The starting design was a 91-residue minibinder directed at a DUF4286 domain-containing protein from a Bacteroidota bacterium.

Target sequence: MIIYNTTINVNDDIVDDFINWIKQKYIPKIIDTRLFIEVNLFEVLVEEEMGGITFSLQHSIRSIDDYNEFNEKYFQKFDKMFYDKFTNNYVTFSSILQKVEL

Starting binder sequence: MKERWRVIITIRQRNGGYTVTHTISLSLPPGNDVEKAIKFVLAYLAPDLVDKVKRKVETEEDVREVFDEVAEELSKRLNAEVSYEIETLEN

Here is the predicted structure of the unmutated complex.
Amino acid sequence: MIIYNTTINVNDDIVDDFINWIKQKYIPKIIDTRLFIEVNLFEVLVEEEMGGITFSLQHSIRSIDDYNEFNEKYFQKFDKMFYDKFTNNYVTFSSILQKVEL
Amino acid sequence: MKERWRVIITIRQRNGGYTVTHTISLSLPPGNDVEKAIKFVLAYLAPDLVDKVKRKVETEEDVREVFDEVAEELSKRLNAEVSYEIETLEN
Repeated sequence: MIIYNTTINVNDDIVDDFINWIKQKYIPKIIDTRLFIEVNLFEVLVEEEMGGITFSLQHSIRSIDDYNEFNEKYFQKFDKMFYDKFTNNYVTFSSILQKVEL
Repeated sequence: MKERWRVIITIRQRNGGYTVTHTISLSLPPGNDVEKAIKFVLAYLAPDLVDKVKRKVETEEDVREVFDEVAEELSKRLNAEVSYEIETLEN
């Protein structure tokens, strides 16, 4: 199992709008791609010197092949959705995690 | 601003008899917020490098100059092979 994690810092004044938009727009559309098992949003509880609030948006994916398809076909669409909605009010980076069986 | 960029950083570390690869990507906003985005990812990767990002980033060449420095420093600190790619994003 693969986790596609996106870490997102948002300005304080858009936090409620961001949470609602993730729920109402982002998650339904990304699930419609059929590449993701589930998507969950977490608040990062560590204080940030940058200000704002940091979230972890974790996408569960069956395989690296599904991630490669997302990256090739869909990444730019969803990146643009964020940019069009929140323009200079957020920063983000992503990483890919492989579940280690313990 | 005309262009946005995605920077994809690949870190390859040898761990005993195998290589571990970490891939991190970030989407850079145009204009003055690009510096904030770079500093944000550096806070995770190498907090000391945050203060070394002192230039305005307006062009792809500016992005390359920053990430040349970042890749070199991470390579030394992690004893790893670090490379990056830059992709142009639609506005």

The binder's second strand paired with the target through a backbone hydrogen bond from Ser25 to target Ser94. Its first helix lay across target Val91 and Phe93, while binder Arg4, Arg6 and Leu89 met a helical patch including target Phe75, Asp79 and Tyr83. All structures, and all reported gains, losses and neutral effects, were computational estimates rather than measurements. Each step modified the best design so far, termed the parent.

## Step 1: P30A

Binder Pro30, in a loop, rested against target Tyr83. P30A yielded a binder predicted to be equivalent to the parent and was not kept. Alanine made the same contact, suggesting that the proline ring was dispensable here.

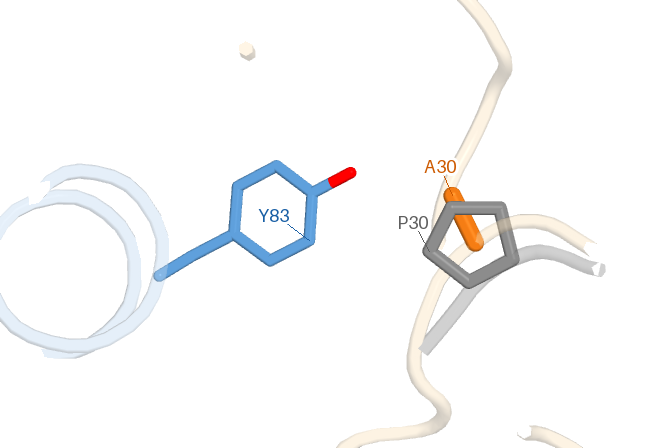
P30A beside target Tyr83, with the old side chain gray, the new one orange and target residues blue. Here and below, any dashes link polar atoms that lie close in one sampled model; a bond that most other predictions lack is treated as absent in the text.

## Step 2: V41L

Val41, in the binder's first helix, contacted target Phe93. The V41L variant was expected to bind more tightly and became the parent. Leucine kept the same partner; its longer reach and greater helix propensity probably suited this aromatic surface.

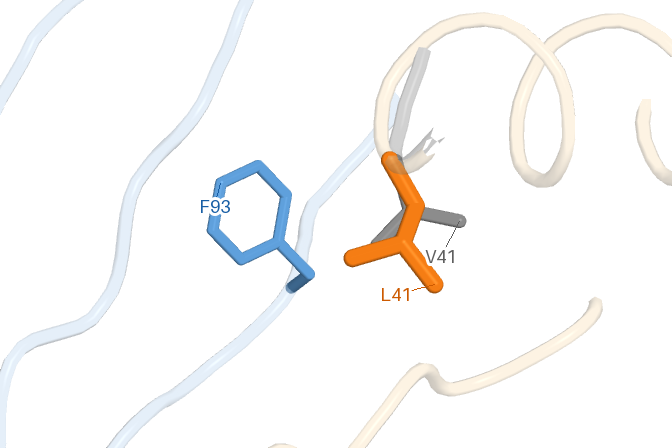
V41L with target Phe93.

## Step 3: P29T

The binder's loop residue Pro29 only grazed target Tyr83. Adding P29T weakened predicted binding, and it was dropped. Threonine leaned on Tyr83, and binder Lys36 gained a hydrogen bond to target Asn9, but binder Pro30, Asp33 and Phe40 lost contact with target Tyr83, Asn88 and Thr92, respectively. Proline may have held the loop in a shape that positioned these residues.

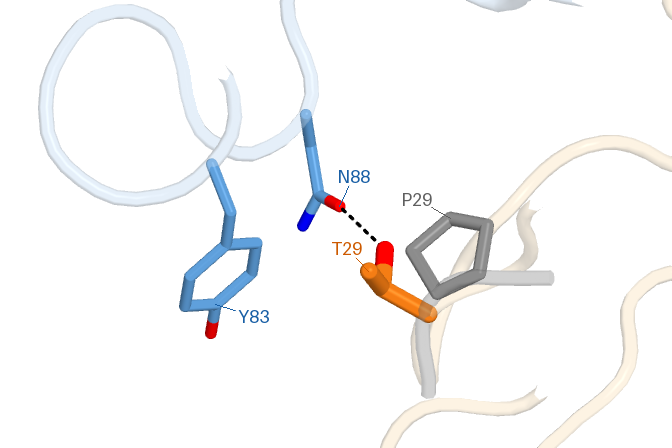
P29T with target Tyr83 and Asn88.

## Step 4: L89I

Leu89, near the binder's C-terminus, lay against target Phe75 and Gln76. Relative to the parent, L89I was computed to bind less well and was rejected. Isoleucine merely brushed target Phe75 and Asp79. Because the two residues are isomers, shape evidently mattered as well as hydrophobicity.

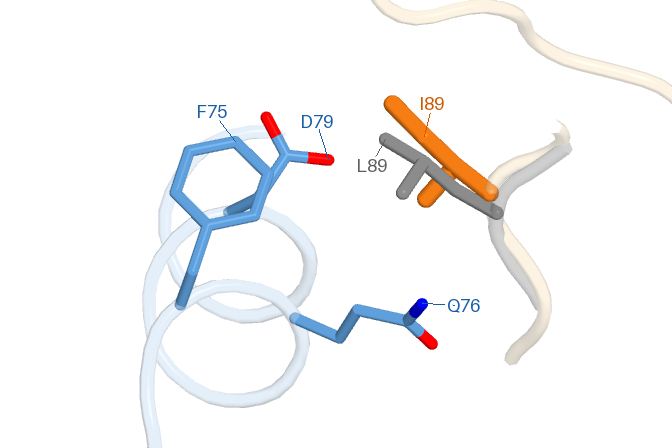
L89I with target Phe75, Gln76 and Asp79.

## Step 5: L89R

L89R replaced the same binder leucine, the partner of target Phe75 and Gln76. The predicted result was far weaker binding, so leucine stayed. No reliable bound arrangement emerged. A long, charged side chain was presumably a poor substitute against the Phe75 ring, even with the acidic target Asp79 nearby.

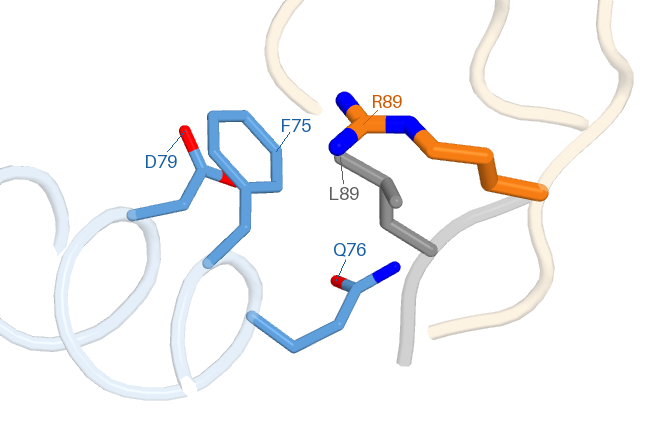
L89R with target Phe75, Gln76 and Asp79.

## Step 6: L26I/L41K/Y44R

Binder Leu26 in the second strand and Leu41 and Tyr44 in the first helix all touched target Phe93, and Tyr44 also hydrogen-bonded to target Glu48. L26I/L41K/Y44R yielded a far looser binder in the prediction and was discarded. The complex could not be modelled with confidence. Two positive charges beside Phe93 plausibly disrupted its nonpolar surroundings, although no mutation was tested alone.

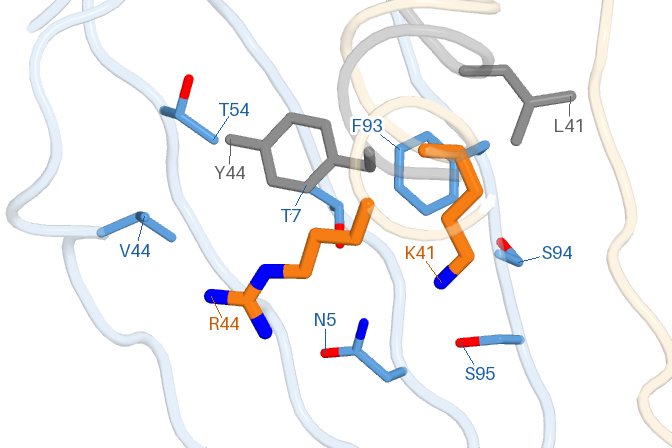
Y44R and L41K overlaid on the parent's pose, with target residues including Thr7, Val44 and Phe93.

## Step 7: R6T

Arg6, in the binder's first strand, hydrogen-bonded to target Asn71 and lay along target Phe75. The R6T variant was expected to bind much less tightly and was not retained. Its placement on the target was uncertain. Threonine was probably too short to reproduce either of arginine's interactions.

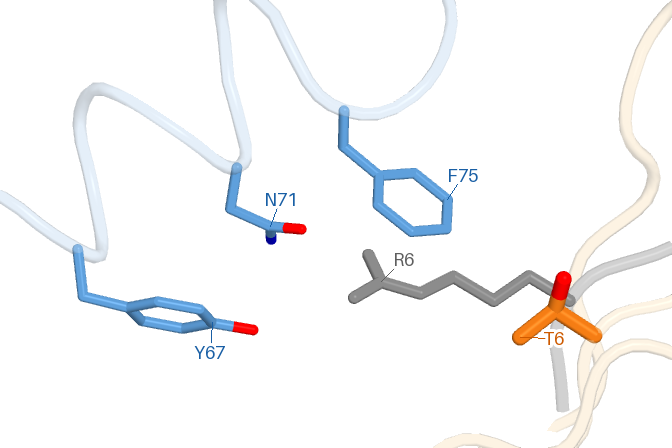
R6T with target Tyr67, Asn71 and Phe75.

## Step 8: S25N/L26H/L89Y

Binder Ser25 paired with the backbone of target Ser94, binder Leu26 touched target Phe93, and binder Leu89 met target Phe75 and Gln76. Adding S25N/L26H/L89Y made predicted binding far weaker, and the parent stood. No dependable pose was found. Asparagine tends to disfavor strands, histidine added polarity, and tyrosine may have been too bulky, but their effects could not be separated.

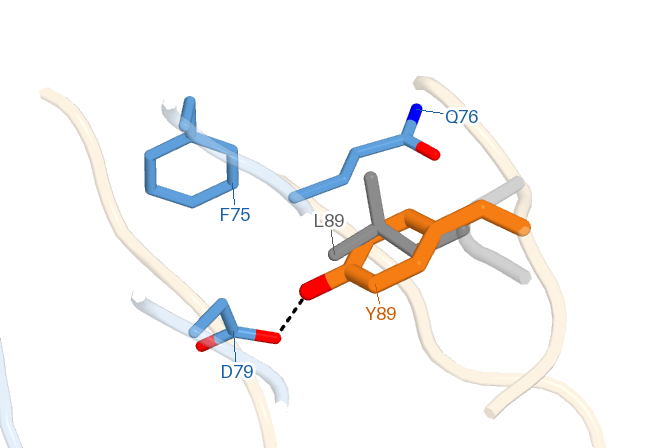
L89Y with target Phe75, Gln76 and Asp79.

## Step 9: D33M

Asp33, in the binder's first helix, touched target Asn88 and hydrogen-bonded to its backbone. Against the parent, D33M was computed to bind better and was carried forward. Methionine kept the packing without the hydrogen bond. Elsewhere, binder Thr23 gained contact with target Ile96, and binder Thr88 formed a backbone hydrogen bond to target Gln76. A flexible, nonpolar side chain may have been easier to bury than a carboxylate.

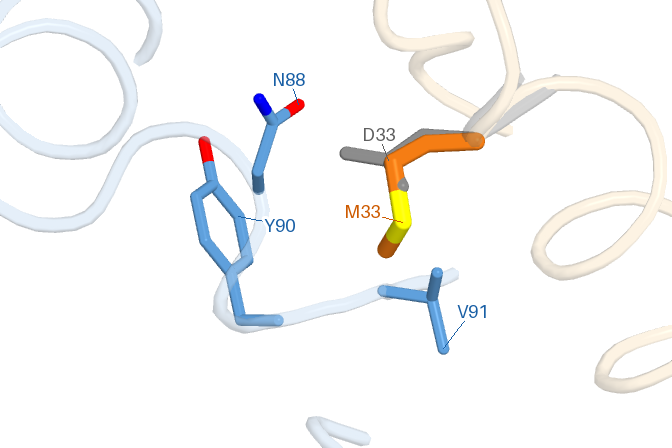
D33M with target Asn88, Tyr90 and Val91.

## Step 10: E90L

Glu90, in the binder's tail, touched target Gln76 and made a backbone hydrogen bond to it. The prediction for E90L was better binding, and it joined the parent. Leucine preserved both interactions and also reached target Lys80. The gain may have come from packing against the hydrocarbon portion of that lysine.

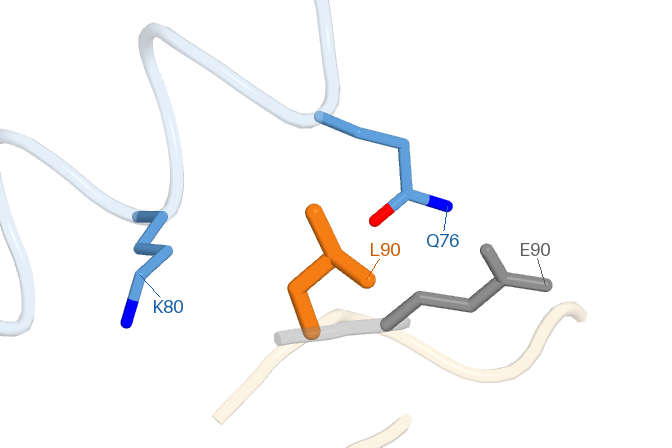
E90L with target Gln76 and Lys80.

## Step 11: S25T/L41R/N91L

Binder Ser25 and Asn91 made backbone hydrogen bonds to target Ser94 and Lys80, respectively, and binder Leu41 contacted target Phe93. S25T/L41R/N91L yielded a much looser binder in the model and was set aside.

Both hydrogen bonds disappeared. Binder Thr25 only skimmed target Phe75 and Thr92, Arg41 still met target Phe93, and binder Leu91 touched target Tyr83. Binder Lys36 gained a hydrogen bond to target Asn11, but the contacts acquired by binder Thr23 and Thr88 were lost, as was one between binder Leu89 and target Asp79. Disturbed strand pairing and a charge beside Phe93 were both plausible causes.

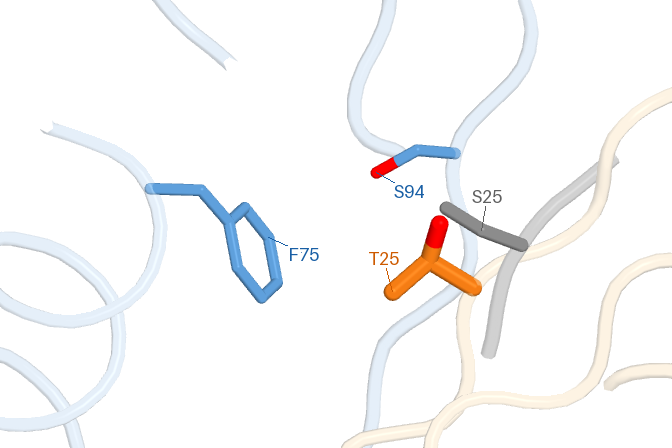
S25T with target Phe75 and Ser94.

## Step 12: T23I/S27P/D51N

In the binder's second strand, Thr23 touched target Ile96 and Ser27 hydrogen-bonded to target Asp79; Asp51, in its second helix, had no consistent target contact. The T23I/S27P/D51N variant was expected to bind more tightly and became the parent.

Binder Ile23 kept its contact with Ile96 and added a backbone hydrogen bond to it. Binder Pro27 traded the polar interaction for packing against target Phe75 and Thr92, while Asn51 remained uninvolved. Binder Leu89 shifted from target Asp79 to Gln76. Longer strand pairing and added nonpolar contact probably helped, but no single mutation could be credited.

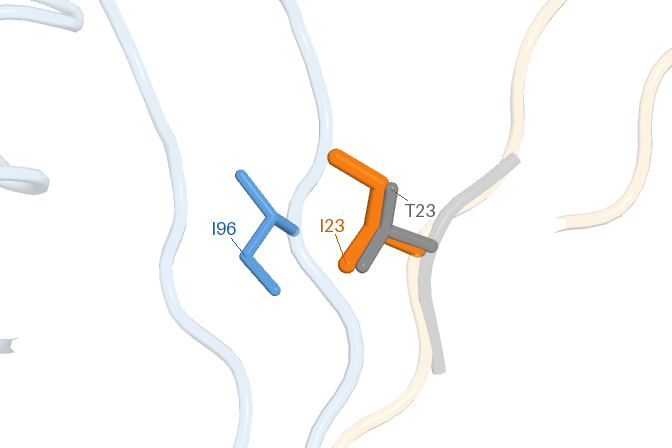
T23I with target Ile96.

## Step 13: T88S

Thr88, in the binder's third strand, made a backbone hydrogen bond to target Gln76. Adding T88S left predicted binding about the same, and threonine was kept. Serine preserved that bond, although binder Leu90 lost its own to Gln76. Threonine's methyl group apparently contributed little.

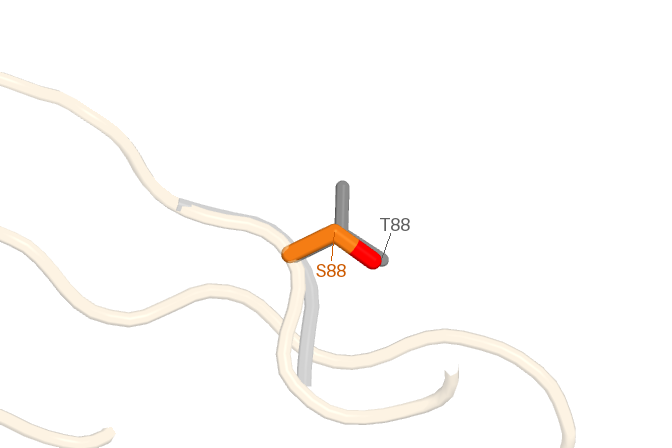
T88S, with no target residue close enough to be drawn.

## Step 14: P29T

P29T was revisited in the current parent, where binder Pro29 had no persistent target contact. The variant was computed to bind less well and was rejected. Threonine again met target Tyr83, and binder Lys36 hydrogen-bonded to target Asn11, but binder Pro27 and Pro30 lost target Phe75 and Tyr83, respectively. This reinforced the inference that Pro29 acted by positioning its neighbors.

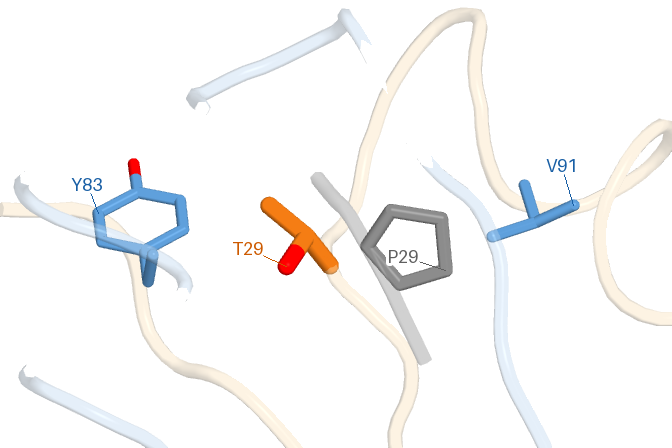
P29T with target Tyr83 and Val91.

## Step 15: A37L

Ala37, in the binder's first helix, sat against target Val91. The forecast for A37L was weaker binding, so alanine remained. Leucine still touched Val91, and binder Leu26, Pro29 and Lys36 gained interactions with target Phe93, Val91 and Asn11, respectively. However, binder Phe40 lost target Thr92. The larger side chain may have unseated the helix slightly, though the contacts alone did not explain the result.

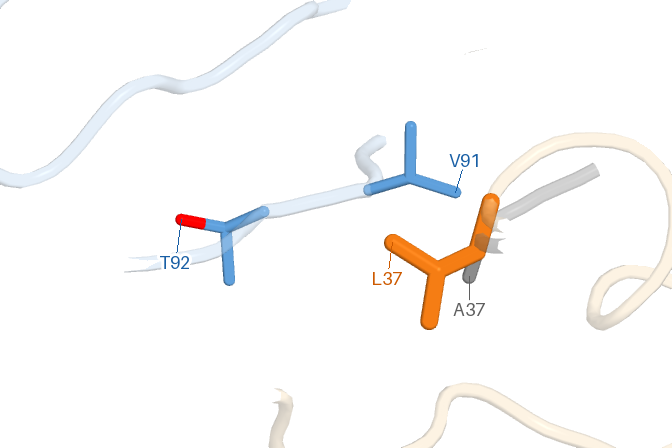
A37L with target Val91 and Thr92.

## Step 16: P27R/M33Q/L90E

Binder Pro27 lay against target Phe75 and Thr92, binder Met33 touched target Asn88, and binder Leu90 now made only its backbone hydrogen bond to target Gln76. P27R/M33Q/L90E yielded a far looser predicted binder and was discarded. Binder Arg27 exchanged proline's packing for a salt bridge to target Asp79, while Gln33 and Glu90 kept their predecessors' contacts. The salt bridge apparently could not offset the removal of three nonpolar side chains.

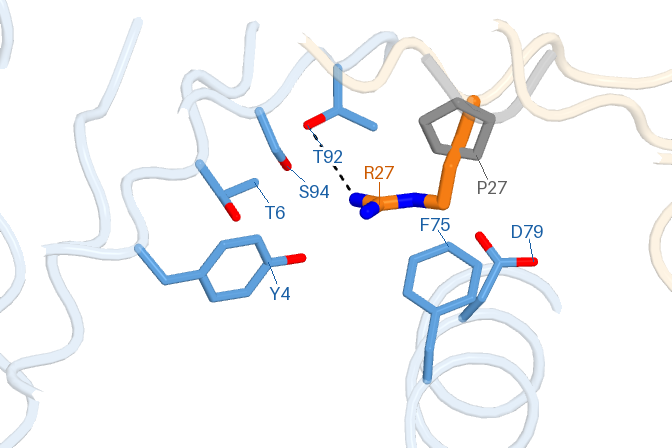
P27R with target residues including Phe75, Asp79 and Thr92.

## Final design

The best design came from step 12 and carried T23I/S27P/D33M/V41L/D51N/E90L. It was predicted to bind far better than the starting design, through a confidently modelled interface.

Final binder sequence: MKERWRVIITIRQRNGGYTVTHIISLPLPPGNMVEKAIKFLLAYLAPDLVNKVKRKVETEEDVREVFDEVAEELSKRLNAEVSYEIETLLN

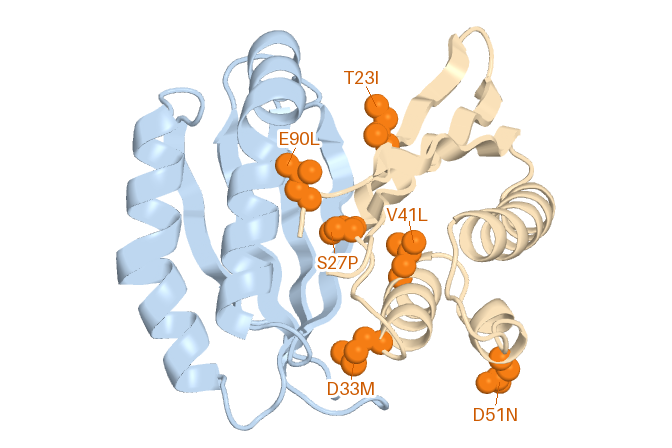
The final complex, with the target pale blue, the binder pale orange and side chains that differ from the start as orange spheres.

## What the predictions favored

The predictions favored a paired strand flanked by well-fitted, largely nonpolar side chains. Binder Ile23 and Ser25 bonded to the backbone of target Ile96 and Ser94. In the first helix, Phe40 spread across the target's sheet, while Leu41 and Tyr44 covered target Phe93, with Tyr44 also bonding to target Glu48. A small residue suited binder position 37 against target Val91, and methionine suited position 33 beside target Asn88.

On the target's helical side, Phe75 was best served by binder Arg6, which also reached target Asn71, and Leu89, with Pro27 alongside. Binder Arg4 supplied a salt bridge to target Asp79. Leucine was preferred to glutamate at binder position 90, and proline to threonine at 29, whereas positions 30 and 88 tolerated smaller residues.

The predictions argued against shortening binder Arg6, enlarging Ala37, or replacing Leu89 with a β-branched or charged residue. Combined mutations also cautioned, less conclusively, against placing positive charge beside target Phe93, altering binder Ser25, or trading nonpolar packing for a salt bridge.